A tryptophan sits on a strand of this target, a DUF4265 domain-containing protein from Actinomycetota, offering a binder its broad ring and an NH for hydrogen bonding. The same site takes in a helix bearing glutamates and a tyrosine, along with acidic loops.

The target sequence: MRAYLPIGHSGLEAFLAQGSIQLTQIYAATPIFLDENSECDEEEIEYLLAIRAGEAALELRTSLSSPGLVLAIDLEEAQCGENYEEMITVLGPVSWSQVACALLAQEGADELAWFATQEIAPELDSWK

The starting design, a 63-residue minibinder with three helices: SERKRQIIIATFFVLRDISEPYKEGKLTDEMIEKSVRYRAEKFGGPAIYEDVKRQVLEKLAQL

Folding the sequences together gives this model.
Amino acid sequence: MRAYLPIGHSGLEAFLAQGSIQLTQIYAATPIFLDENSECDEEEIEYLLAIRAGEAALELRTSLSSPGLVLAIDLEEAQCGENYEEMITVLGPVSWSQVACALLAQEGADELAWFATQEIAPELDSWK
Amino acid sequence: SERKRQIIIATFFVLRDISEPYKEGKLTDEMIEKSVRYRAEKFGGPAIYEDVKRQVLEKLAQL
Repeated sequence: MRAYLPIGHSGLEAFLAQGSIQLTQIYAATPIFLDENSECDEEEIEYLLAIRAGEAALELRTSLSSPGLVLAIDLEEAQCGENYEEMITVLGPVSWSQVACALLAQEGADELAWFATQEIAPELDSWK
Repeated sequence: SERKRQIIIATFFVLRDISEPYKEGKLTDEMIEKSVRYRAEKFGGPAIYEDVKRQVLEKLAQL
């Protein structure tokens, strides 16, 4: 299941260094979110969740000049817990191998800036 | 504008479509072309094809 994780810079640094992370919640397609957006197909829903994760990521910045950081995560079925409005609980640790890409949010921007997973480590310091 | 939004969304999904072959070092021009055509048609029609293609290629050139 594709999910979108807003994360702070120090959290991303730790996740990369340790190879795993313990999460509580993540943005994913819940019954409530689907009902609230019933006119959207599955791909439009995924895009909306990525945007919502970007908005949340902007709140995790320690500097207003920094981007909001979002990770696209491919969760296993066993990792998907309880459903809330636009989030699910995450069961057990998430591995770095489950990171599909990074998406950067900027305040007022229309789009998220995409980075391949292998670009995260070399770009990390520039995202402070 | 609606056209700008369509281009942004289509580009997002092209980058999603090609991310795994890019990571594996197996991405081809044919894969990019097929994805751009499919996503442009889905989100805006043929009129946005060139803009979506340009944005994808510009992003890949930055990597």

Nothing here is measured: both the structures and the effects of each swap are computed predictions. Each variant makes one swap in the running best and is compared with it.

## Variant 1: K23N

Lys23, on the binder's first helix, only grazes the target's Val99, Ala100, Thr117 and Gln118. With asparagine there, predicted affinity rises, and K23N joins the running best. Asn23 hydrogen bonds to both the backbone and side chain of target Thr117, while binder Phe12 gains contact with target Tyr4. A short amide probably suits this polar spot better than a long, flexible lysine.

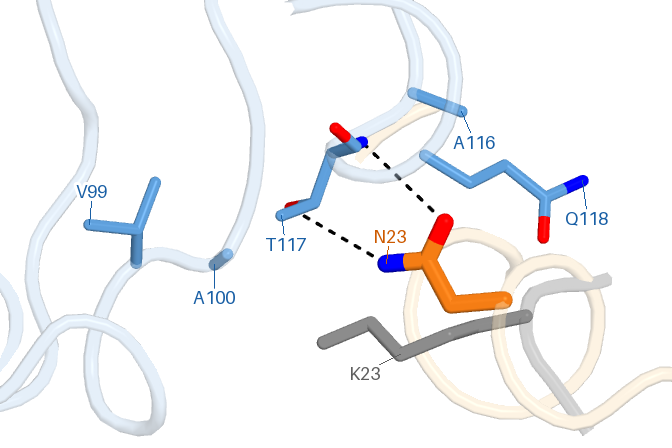
K23N beside target Ala100, Thr117 and Gln118, with the old side chain gray, the new one orange and target residues blue. Each close-up shows one of several predicted models, with close polar atoms joined by dashes; the description keeps to bonds found in a majority of the models.

## Variant 2: L15V

Valine replaces the binder's Leu15, a first-helix residue resting against the target's tryptophan, Trp114. Predicted binding is far weaker, so leucine stays. Val15 still touches the ring, but it is shorter and less comfortable in a helix, which may make for a poorer fit.

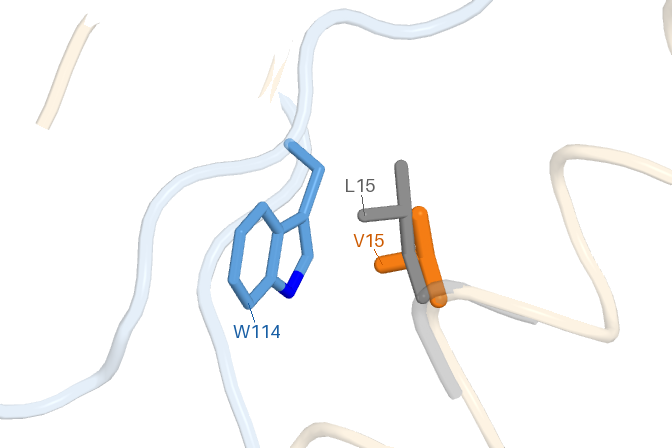
L15V next to target Trp114.

## Variant 3: R16F

Binder Arg16, also on the first helix, forms a salt bridge with target Glu46 and lies against the like-charged target Arg2. Phenylalanine in its place underperforms badly in silico and is dropped. The ring contacts the target's Arg2, Ala72, Cys101 and Leu103, but the salt bridge is gone, as is binder Ser19's hydrogen bond to target Trp114. Added packing apparently cannot make up for these polar links.

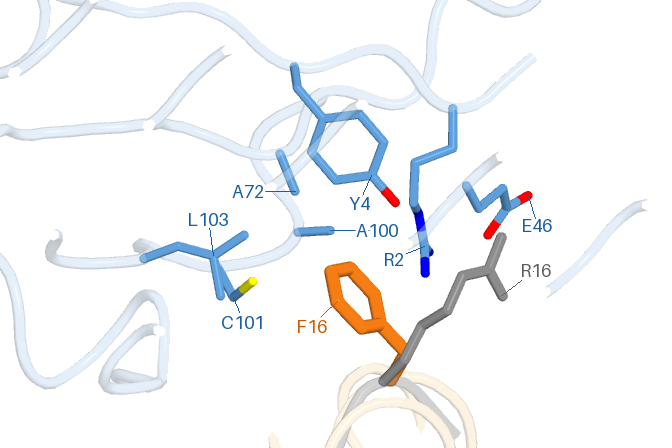
R16F among target Arg2, Glu46, Ala72, Cys101 and Leu103.

## Variant 4: F13V

The first helix lays Phe13 across the target's helical Glu43, Glu46 and Tyr47. Swapping it for valine is predicted to be harmful, and the running best stands. Val13 reaches only Glu43. Binder Ile8 and Phe12 pick up contacts on that target helix, but seemingly cannot replace the broad ring.

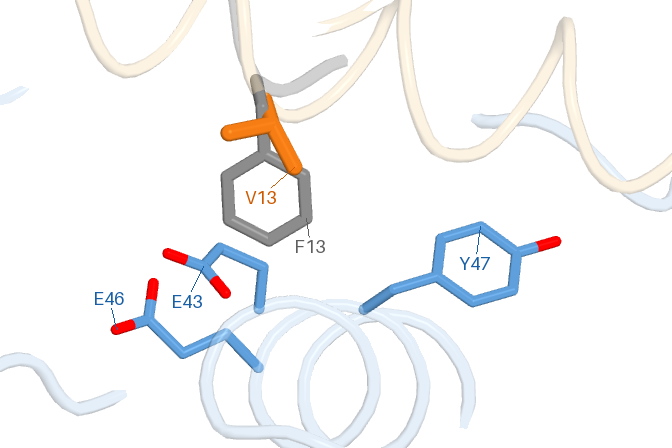
F13V facing target Glu43, Glu46 and Tyr47.

## Variant 5: L63Y

The binder's last residue, Leu63, leans on target Trp114 and Glu119. Tyrosine here leaves predicted affinity about the same and is not adopted. Tyr63 keeps those partners, touches target Phe115 and hydrogen bonds to the Trp114 backbone. Extra contacts may be worth little at a chain end that can move freely.

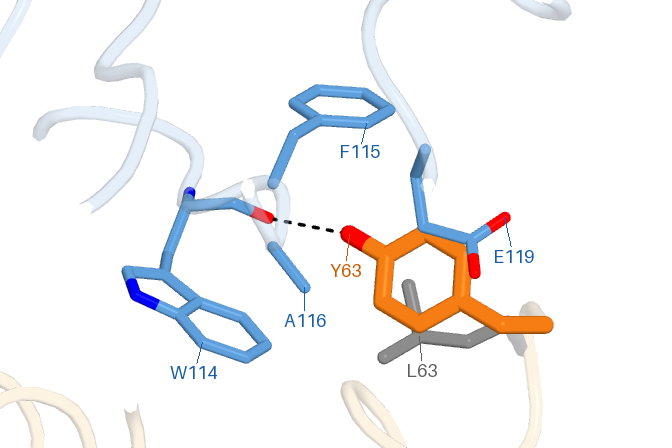
L63Y near target Trp114, Phe115 and Glu119.

## Variant 6: K42R

On the binder's second helix, Lys42 forms salt bridges with target Asp41 and Glu43. Arginine is predicted to be harmless but no real help, so lysine remains. Arg42 makes the same bridges and adds packing against Glu43, suggesting that the two cations are interchangeable here.

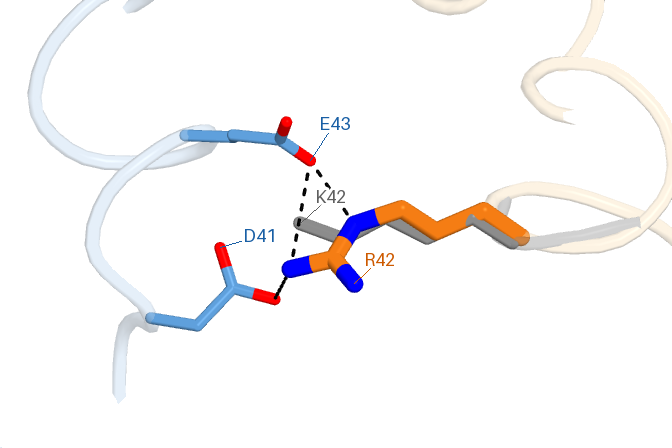
K42R beside target Asp41 and Glu43.

## Variant 7: S19M

Methionine takes the place of binder Ser19, which hydrogen bonds from the first helix to target Trp114. This variant is expected to be a weaker binder and is set aside. Met19 presses on the ring without the hydrogen bond, and the binder shifts, with its Lys4 trading target Asp110 for Glu111. The likely problem is bulk in a space suited to a small polar group.

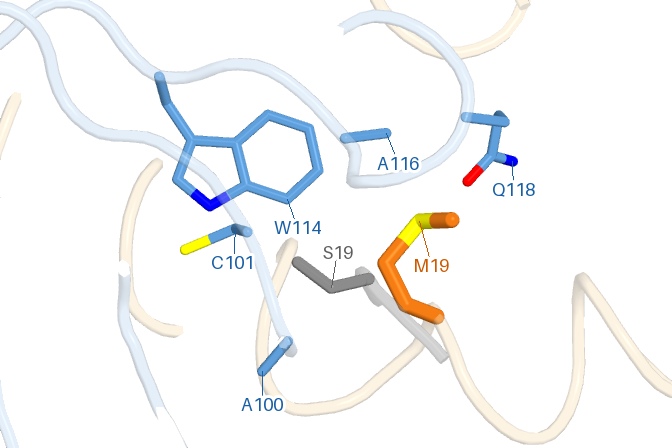
S19M with target Ala100, Cys101 and Trp114.

## Variant 8: Y22G

Binder Tyr22, late in the first helix, contacts target Ala116 and Gln118 and hydrogen bonds to Glu119. When it becomes glycine, predicted affinity falls steeply, and the swap is discarded. The binder can no longer be placed reliably, so there are no new contacts to interpret. Glycine removes the side chain and tends to loosen helices, and either effect could contribute.

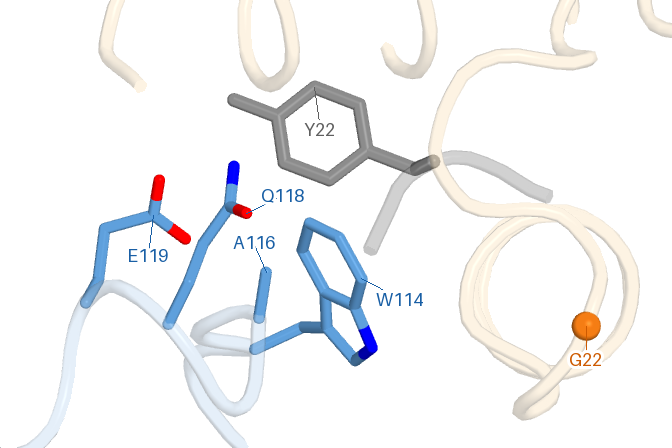
Y22G laid onto the earlier design's pose, near target Trp114, Ala116, Gln118 and Glu119.

## Variant 9: R16N

This swap puts asparagine at binder Arg16, the partner of target Glu46 and neighbor of target Arg2. Predicted binding is much weaker, and arginine is retained. Asn16 makes only glancing contact with the target, and binder Lys4, Phe12 and Ser19 lose interactions too. Since an aromatic and a small polar replacement both suffer, arginine's reach and charge probably matter more than any repulsion from Arg2.

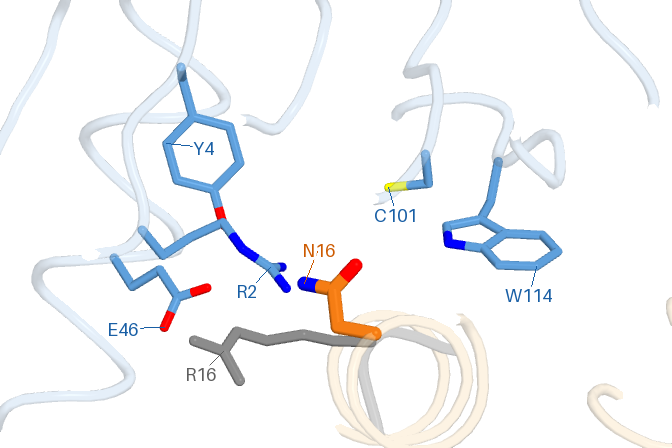
R16N among target Arg2, Tyr4, Glu46 and Trp114.

## Variant 10: L15D

Binder Leu15, nestled against target Trp114, becomes aspartate. The variant underperforms severely in silico and goes no further. No trustworthy arrangement of the complex emerges. Burying a charge against the ring is probably costly, and together with the valine result, this suggests a need for a nonpolar side chain of leucine's size and shape.

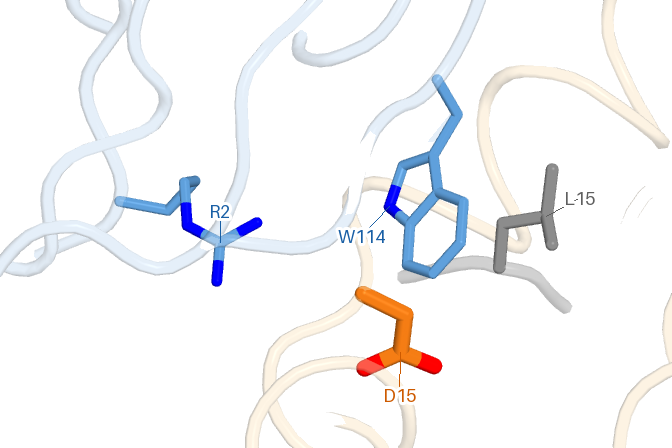
L15D overlaid on the earlier design's pose, with target Arg2 and Trp114.

## Variant 11: K59R

From the binder's third helix, Lys59 touches target Trp114 and hydrogen bonds to its backbone. Arginine is predicted to be helpful, and K59R is carried forward. Arg59 preserves the hydrogen bond and now lies against target Phe115 instead. Its larger side chain may fit more snugly along this strand.

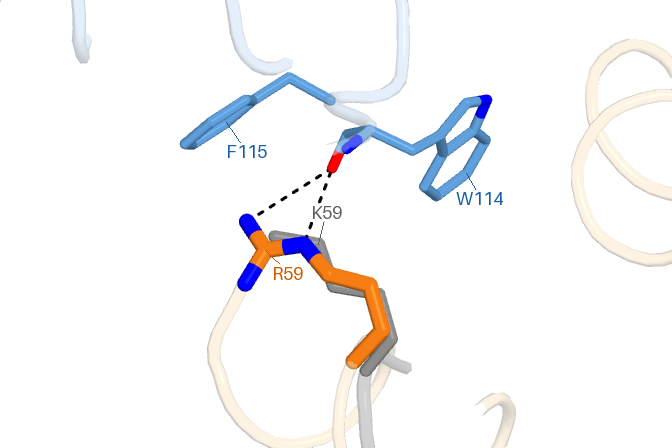
K59R alongside target Trp114 and Phe115.

## Variant 12: Y22L

In the running best, binder Tyr22 contacts target Trp114, Ala116 and Gln118. With leucine there, predicted binding is stronger, making this the new running best. Leu22 touches only Trp114, and its neighbors rearrange. Binder Asn23 moves its backbone hydrogen bond from target Thr117 to Ala100, while binder Arg59 leaves target Phe115 for Trp114 and a salt bridge with Glu119. Unlike glycine, leucine supplies packing and helix support, and it may crowd its surroundings less than tyrosine.

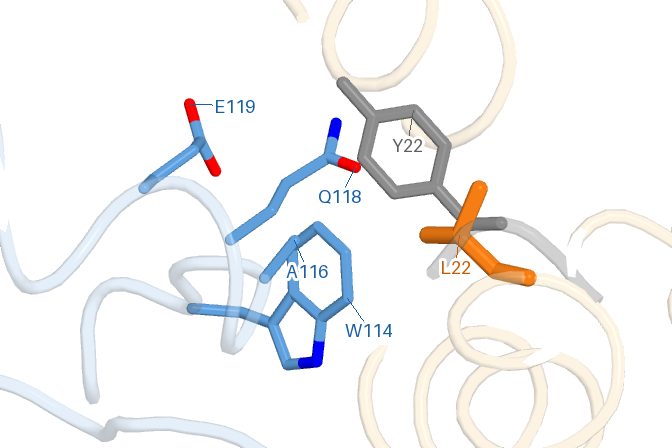
Y22L near target Trp114, Ala116 and Gln118.

## Variant 13: R59V

Binder Arg59 now rests on target Trp114, bonds to its backbone and pairs with target Glu119. Predicted affinity falls when valine replaces it, so arginine stays. Val59 retains only the packing against Trp114. The cause could be the missing polar links or valine's short, branched shape.

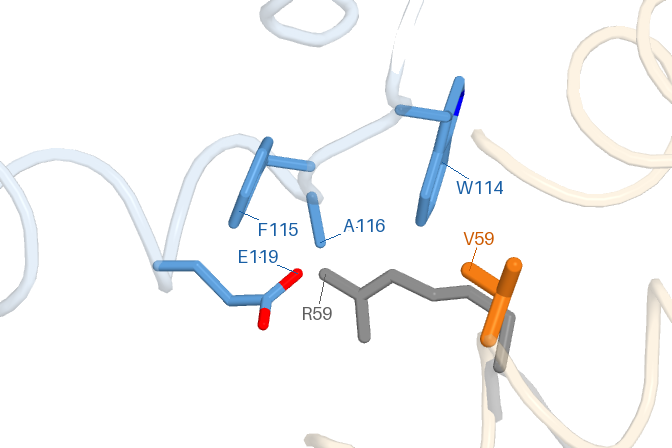
R59V with target Trp114, Phe115 and Glu119.

## Variant 14: K42F

Phenylalanine replaces binder Lys42, the salt-bridge partner of target Asp41 and Glu43. The variant performs about equally in silico, leaving the running best unchanged. Phe42 lies against both acids, and binder Phe43 also meets target Glu43. With lysine, arginine and phenylalanine all tolerated, charge seems dispensable here, perhaps because packing can stand in for it.

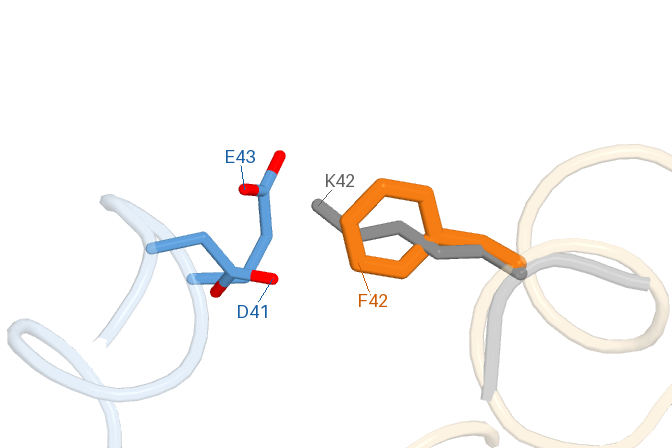
K42F next to target Asp41 and Glu43.

## Variant 15: R59L

Leucine is tried in place of binder Arg59, which engages target Trp114 and Glu119. Predicted binding holds roughly steady, and arginine is kept. Leu59 sits against Trp114 without the polar links, while binder Leu63 gains contact with target Ala116. Valine lacks those same links, so its shortfall more likely reflects limited reach or a poor fit to the helix.

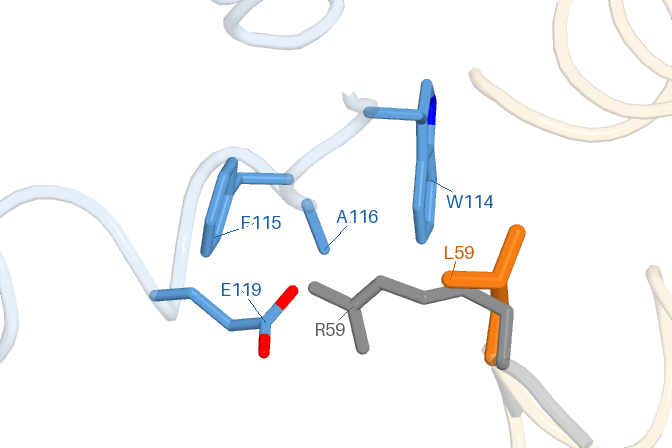
R59L beside target Trp114, Ala116 and Glu119.

## Variant 16: F13V

Binder Phe13 still spans target Glu43, Glu46 and Tyr47, and valine is now tested in the updated running best. It is again expected to give a weaker binder and is rejected. As before, Val13 touches only Glu43. The repeat suggests that the ring's coverage matters regardless of the changes around target Trp114.

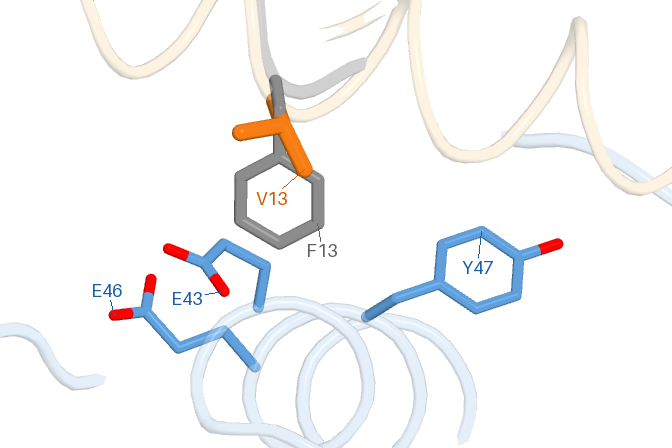
F13V against target Glu43, Glu46 and Tyr47.

## Variant 17: E20N

Glu20, on the binder's first helix, has no consistent contact with the target. The asparagine variant outperforms in silico and becomes the running best. Asn20 hydrogen bonds to target Asp74, binder Ser19 gains contact with target Ala100, and binder Asn23 picks up a hydrogen bond to target Thr117. A neutral amide can plausibly approach an aspartate that would repel glutamate.

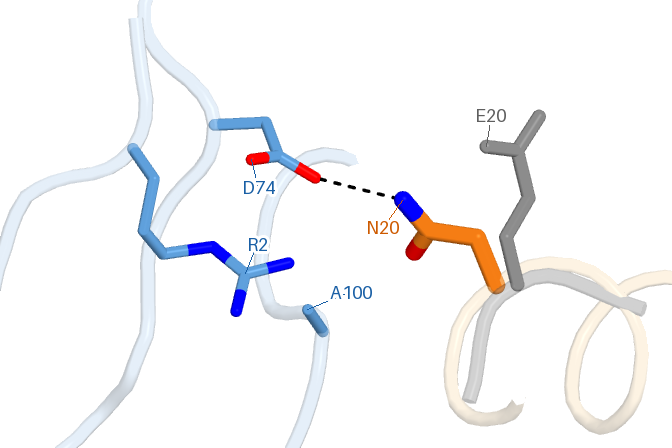
E20N near target Arg2, Asp74 and Ala100.

## Variant 18: R39K

The binder's second helix pairs Arg39 with target Glu43 in a salt bridge. With lysine substituted, predicted affinity falls sharply, and the swap is not kept. Lys39 still makes the bridge, so the local contacts do not explain the drop. Binder Lys4 loses target Asp110 and binder Phe12 loses target Tyr4, which may signal a subtle change in seating.

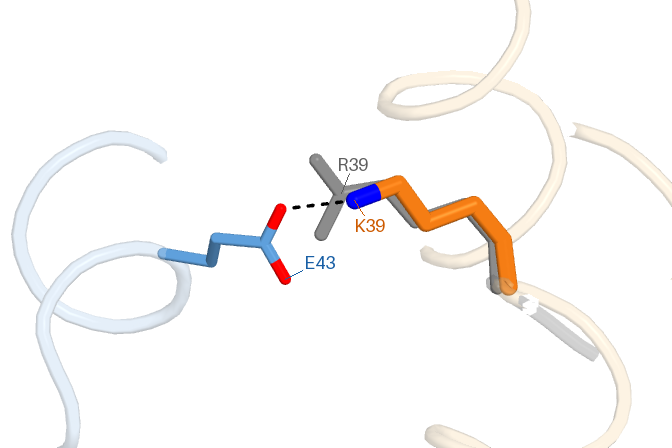
R39K beside target Glu43.

## What this target wants

The overall best design combines K23N, K59R, Y22L and E20N. It is expected to be a far stronger binder than the start, and its interface is predicted with confidence.

Its sequence: SERKRQIIIATFFVLRDISNPLNEGKLTDEMIEKSVRYRAEKFGGPAIYEDVKRQVLERLAQL

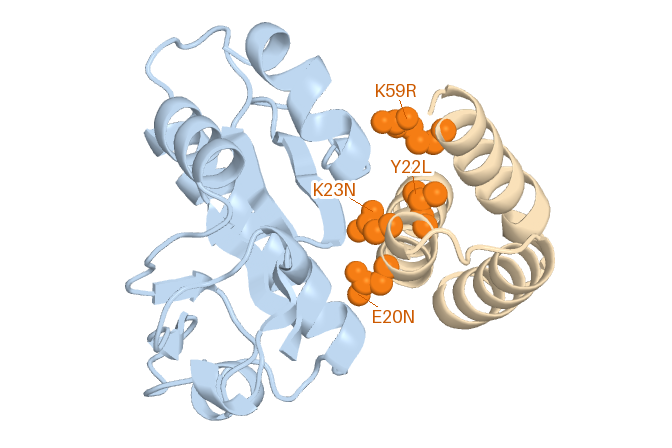
The whole final complex, with the target pale blue, the binder pale orange and the side chains changed by E20N, Y22L, K23N and K59R as orange spheres.

The predictions favor a binder that surrounds target Trp114 with well-sized side chains: leucines at binder positions 15 and 22, a small hydrogen-bonding serine at 19, and arginine or leucine at 59. Nearby, they favor neutral amides, with binder Asn20 meeting target Asp74 and binder Asn23 meeting target Ala100 and Thr117.

Along the target's acidic helix, they favor a broad ring at binder position 13 and arginines at 16 and 39, paired with target Glu46 and Glu43 respectively. Binder Phe12 also packs widely, though no swap tests it, while positions 42 and 63 tolerate the replacements tried.

The binder changes to avoid, by these predictions, are valine at 13, 15 or 59, aspartate at 15, glycine at 22, bulk at 19, and giving up arginine at 16 or 39, where even the lysine tried at 39 is a poor substitute.